# Changes to an antibody Fv modelled against sulfiredoxin

Target, sulfiredoxin: MGLRAGGALGRAGADRGAREGPGPGGGAQGGSIHSGCIAAVHNVPMSVLIRPLPSVLDPAKVQSLVDTIRENPDSVPPIDVLWIKGAQGGDYFYSFGGCHRYAAYQQLQRETIPAKLVQSTISDLRVYLGSSTPDLQ

Starting Fv, each chain numbered sequentially: VH: QVQLVQSGAEVKKPGASVKVSCKAFGYTFTDYYIHWVRQAPGQGLEWVGWIYPYDGNTRYAQKFQGRVTMTRDTSISTAYMELSRLRSDDTAVYYCARPKPNHPKFELAYWGQGTMVTVSS VL: DIQMTQSPSSVSASVGDRVTIACQASQSIISFLNWYQQRPGKAPQLLIYKASILASGVPSRFSGSGSGTDFTLTINSLQPEDFATYYCQQGFSTPITFGGGTKLEIK

All structures and outcomes here were computed, with each mutant judged by a score for its predicted interface rather than by experiment.

## Light I53L

Light I53L greatly reduced predicted binding relative to the starting Fv, the first template. In CDR-L2, I53 had rested against target Q88 and Q137, but with leucine the Fv could not be placed reliably. Since the two residues match in size and hydrophobicity, the branching of isoleucine probably mattered.

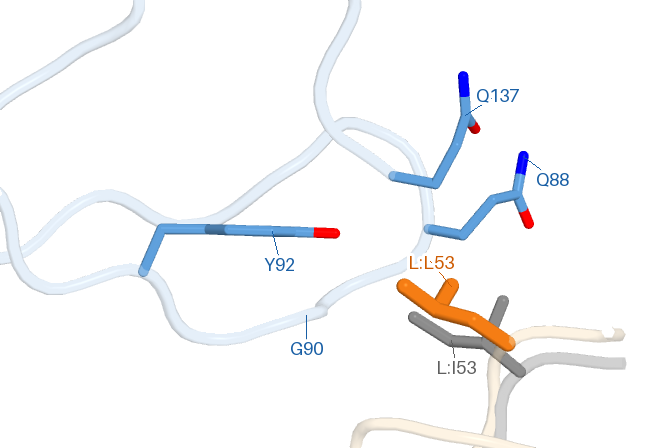
Light I53L near target Q88, G90, Y92 and Q137, with the old side chain gray, the new one orange and target residues blue. Only one of the repeated predictions is pictured each time, with dashes for its possible hydrogen bonds; the discussion ignores those that don't recur across predictions.

## Heavy F106E / light I53Q

This pair was far inferior to the template by the score. Heavy F106 in CDR-H3 had lain against target S47, and light I53 against target Q88 and Q137. Both changes replaced hydrophobic surface with polar groups, one of them charged. No dependable binding mode emerged, and neither change could be blamed alone.

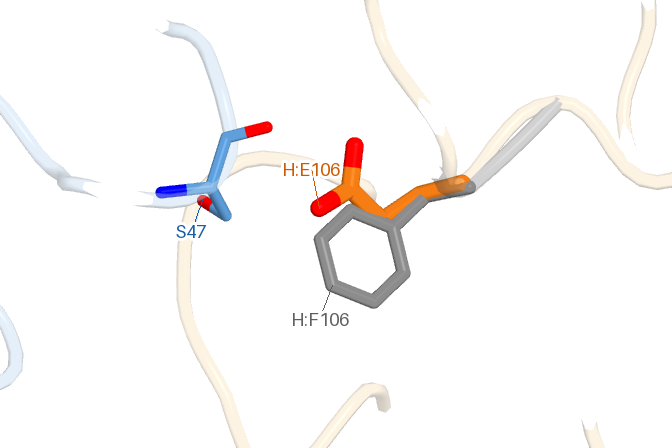
Heavy F106E beside target S47, overlaid on the template's pose.

## Heavy H103I / light S93Y

Predicted binding was sharply reduced by heavy H103I / light S93Y. Heavy H103 in CDR-H3 had contacted target I50, while the backbone of light S93 in CDR-L3 had hydrogen-bonded to target S47. Losing the imidazole ring or adding bulk to CDR-L3 may have spoiled the fit, but the mutant's placement was too uncertain to tell.

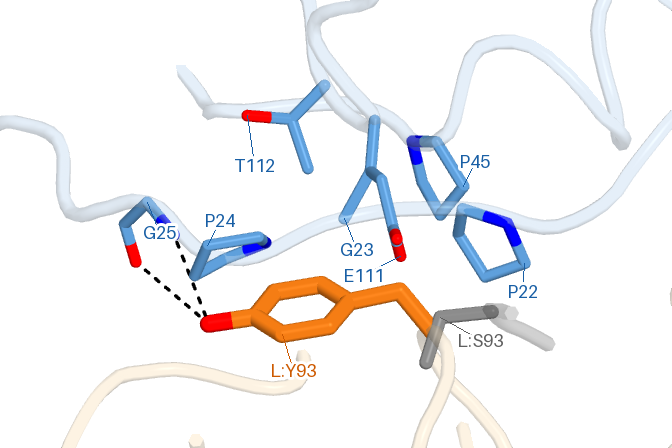
Light S93Y with target P22, G23, P24, G25, P45, E111 and T112.

## Heavy H103W/K105H

By the score, this double change in CDR-H3 was greatly inferior. Heavy H103 had met target I50, and heavy K105 had hydrogen-bonded to the backbone of target M46 while lying along S47. The mutant had no well-defined orientation. Tryptophan may have been too large, or histidine too short to replace lysine.

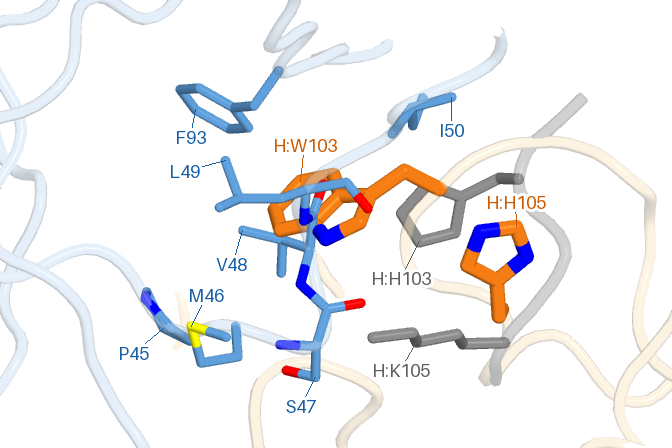
Heavy H103W/K105H on the template's pose, with target P45, M46, S47, V48, L49, I50 and F93.

## Light K50N

Light K50N left predicted binding much reduced. This CDR-L2 lysine had stretched across target G90 and Y92 and hydrogen-bonded to the backbone of target D91. Asparagine gave no convincing complex, perhaps because its short, neutral side chain could supply neither the same packing nor the same reach.

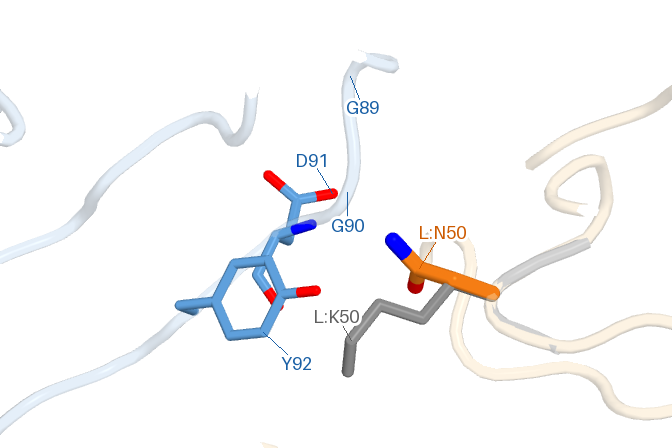
Light K50N superimposed on the template's pose, near target G89, G90, D91 and Y92.

## Heavy Y33N

The heavy Y33N mutant was inferior by the score. Y33 in CDR-H1 had only grazed target Q106, yet its replacement left the docking uncertain. So faint a contact did not explain the result, although the ring may have supported neighbouring binder loops.

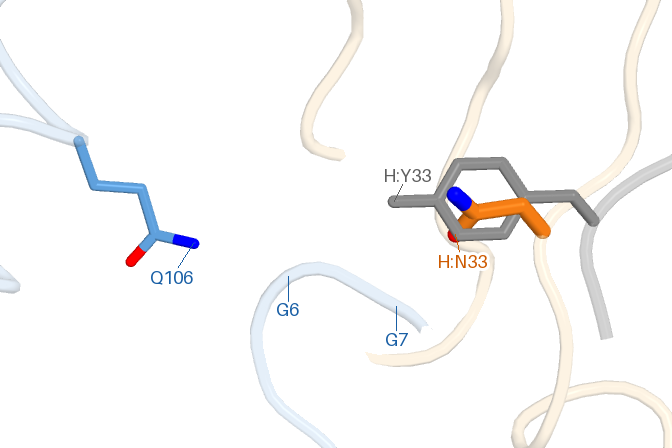
Heavy Y33N with target G6, G7 and Q106.

## Heavy K105N

With heavy K105N, predicted binding was severely reduced. The lysine had bonded to the backbone of target M46 and packed against S47, whereas the mutant could not be positioned with confidence. This single change suggested that hydrogen-bonding ability was not enough here without lysine's length or charge.

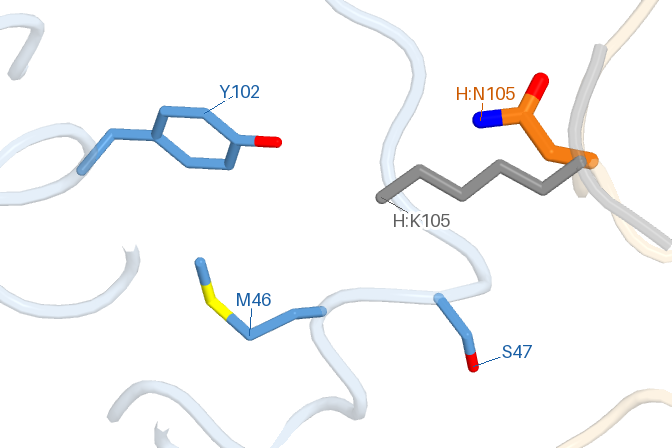
Heavy K105N overlaid on the template's pose, beside target M46, S47 and Y102.

## Heavy F106N

Heavy F106N greatly improved predicted binding, and this mutant became the template. Phenylalanine had pressed against target S47, while asparagine only brushed it, so added contact did not account for the gain. A small, neutral amide plausibly suited the polar serine better than a bulky ring did. The earlier heavy F106E / light I53Q result therefore more likely reflected glutamate itself or the light-chain change than loss of the ring.

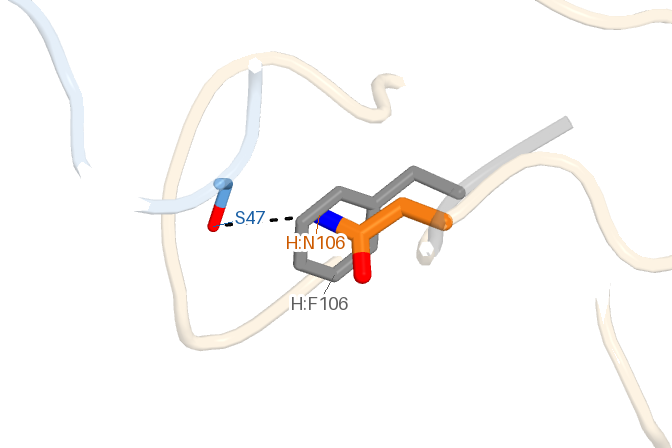
Heavy F106N next to target S47.

## Heavy T58P / light S93N

These two changes together were superior by the score, and both were carried into the template. In CDR-H2, heavy T58 had made a backbone hydrogen bond to target Q109, which proline only just reached. Light S93, by now merely skimming target S47 and E111, gave way to an asparagine that packed against target P45. That packing or a stiffer CDR-H2 may have outweighed the lost bond, but the changes were not tested separately.

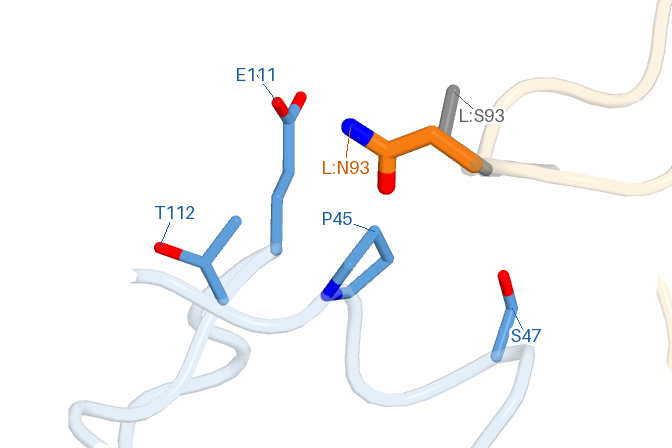
Light S93N among target P45, S47, E111 and T112.

## Heavy Y33P/P58V

Against the new template, heavy Y33P/P58V strongly reduced predicted binding and yielded no trustworthy pose. Heavy Y33 and P58 had made only marginal contact with target Q106 and Q109, respectively. Proline may have distorted CDR-H1, and removing Y33 had been costly before, but a contribution from valine could not be excluded.

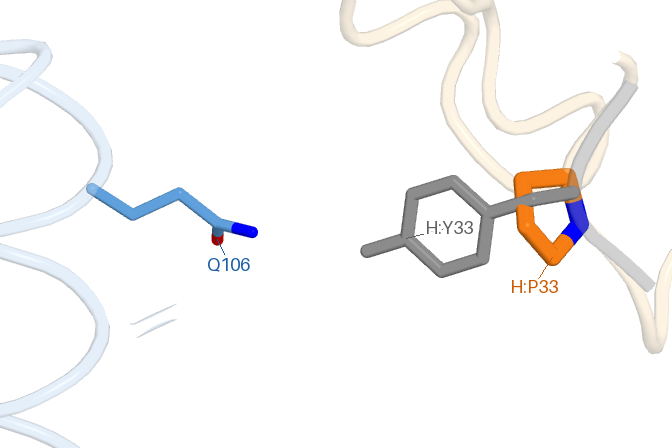
Heavy Y33P placed on the template's pose, near target Q106.

## Heavy K105P

Heavy K105P proved inferior by the score. Proline still packed against target S47 but, having no donor, lost the hydrogen bond to the backbone of target M46.

The wider interface also shifted. Heavy Y33 gained hydrogen bonds to target Y102 and Q106, and heavy Y52 settled against Q106. Meanwhile, packing was lost between heavy H103 and target I50, light S28 and target A8, and light F32 and target D91. The new contacts apparently did not repay these losses.

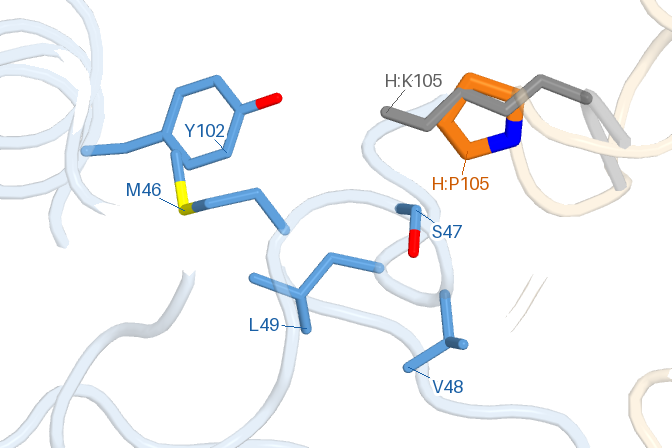
Heavy K105P with target M46, S47, V48, L49 and Y102.

## Light F32K

Predicted binding was greatly reduced in the light F32K mutant. The CDR-L1 phenylalanine had contacted target V48, D91 and F93, and lysine left the complex poorly defined. Although it could in principle pair with target D91, a flexible, charged chain was probably a poor substitute for a ring against the two hydrophobic residues.

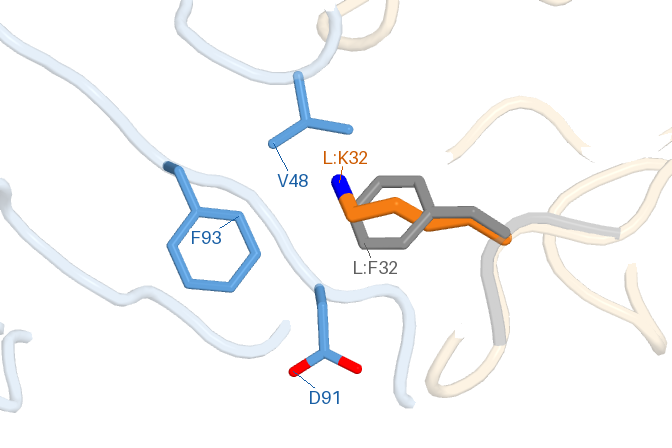
Light F32K superimposed on the template's pose, with target V48, D91 and F93.

## Heavy P104F

The score rated heavy P104F far inferior to the template. P104 had made no consistent contact with the target, and the mutant had no reliable placement, so contacts offered no explanation. Proline may have held CDR-H3 in a shape that presented its neighbours, heavy H103 and K105, to the target.

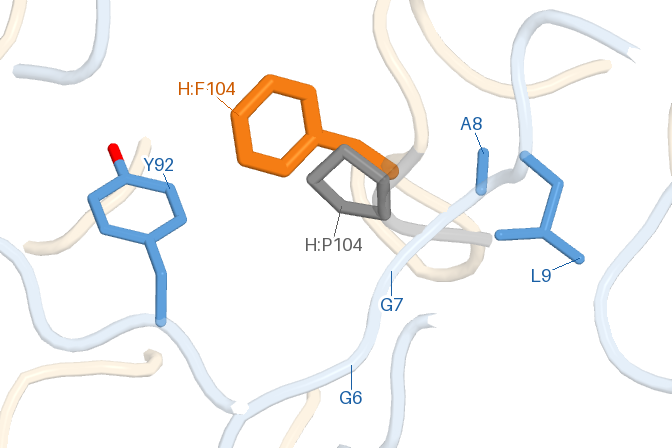
Heavy P104F with target G6, G7, A8, L9 and Y92.

## Light T94Y

Predicted binding was improved by light T94Y, which was kept in the template. The CDR-L3 threonine had scarcely reached target S47 and E111, whereas tyrosine packed against target M46 and S47. The larger ring probably filled space that threonine had left open.

Elsewhere, heavy Y54 came to rest on target P54, and the backbone of light G91 hydrogen-bonded to target S47. Heavy W50 lost its packing with target S47, as did light N93 with target P45.

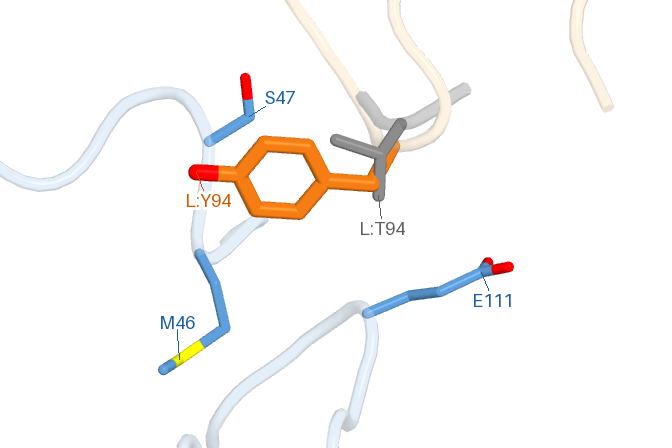
Light T94Y beside target M46, S47 and E111.

## Heavy T58P/F106N with light S93N/T94Y

The best design combined these four changes. It was far superior to the starting Fv by the score, and its interface was predicted with confidence.

Final Fv: VH: QVQLVQSGAEVKKPGASVKVSCKAFGYTFTDYYIHWVRQAPGQGLEWVGWIYPYDGNPRYAQKFQGRVTMTRDTSISTAYMELSRLRSDDTAVYYCARPKPNHPKNELAYWGQGTMVTVSS VL: DIQMTQSPSSVSASVGDRVTIACQASQSIISFLNWYQQRPGKAPQLLIYKASILASGVPSRFSGSGSGTDFTLTINSLQPEDFATYYCQQGFNYPITFGGGTKLEIK

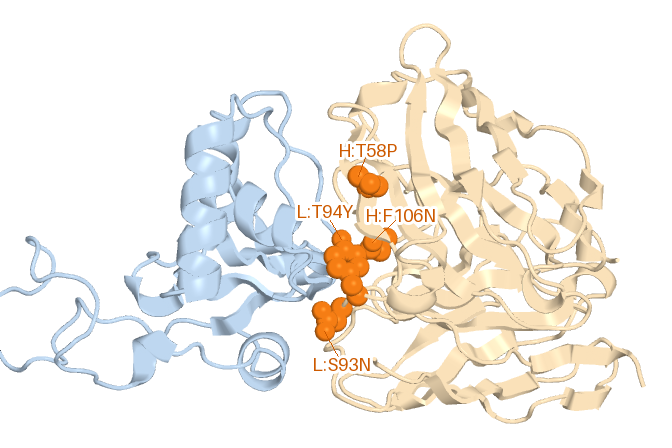
The whole final complex, with the target pale blue, the binder pale orange and the side chains that differ from the start as orange spheres.

## What the predictions favored

The predictions favored a close fit around target P45 to I50, with S47 at its centre. In CDR-H3, this meant a long hydrogen-bond donor at heavy 105, where lysine ultimately bonded to the backbones of target M46 and L49. It also meant a small amide at heavy 106, the only single change to give a large gain. In the final complex, that asparagine bonded to both the backbone and side chain of target S47. Heavy H103 nestled among target I50, P52, Y94 and P134 and hydrogen-bonded to that tyrosine.

The light chain supplied aromatic rings around the same stretch: F32 against target V48, D91 and F93, F92 against target A8, L9 and P45, and Y94 against target M46 and S47. Farther out, long basic side chains reached the target's backbone, light K50 at D91 and heavy R59 at Q109 and R110, while the β-branched light I53 met target Q88 and Q137. Light F92 and heavy R59 were never varied, so their roles rested on modelled contacts alone.

The predictions disfavored shortening heavy K105 or light K50, a bulky phenyl ring at heavy 106, lysine at light 32, and even leucine at light 53. They also favored keeping heavy Y33 and P104, whose replacement was costly although they had made little direct contact with the target.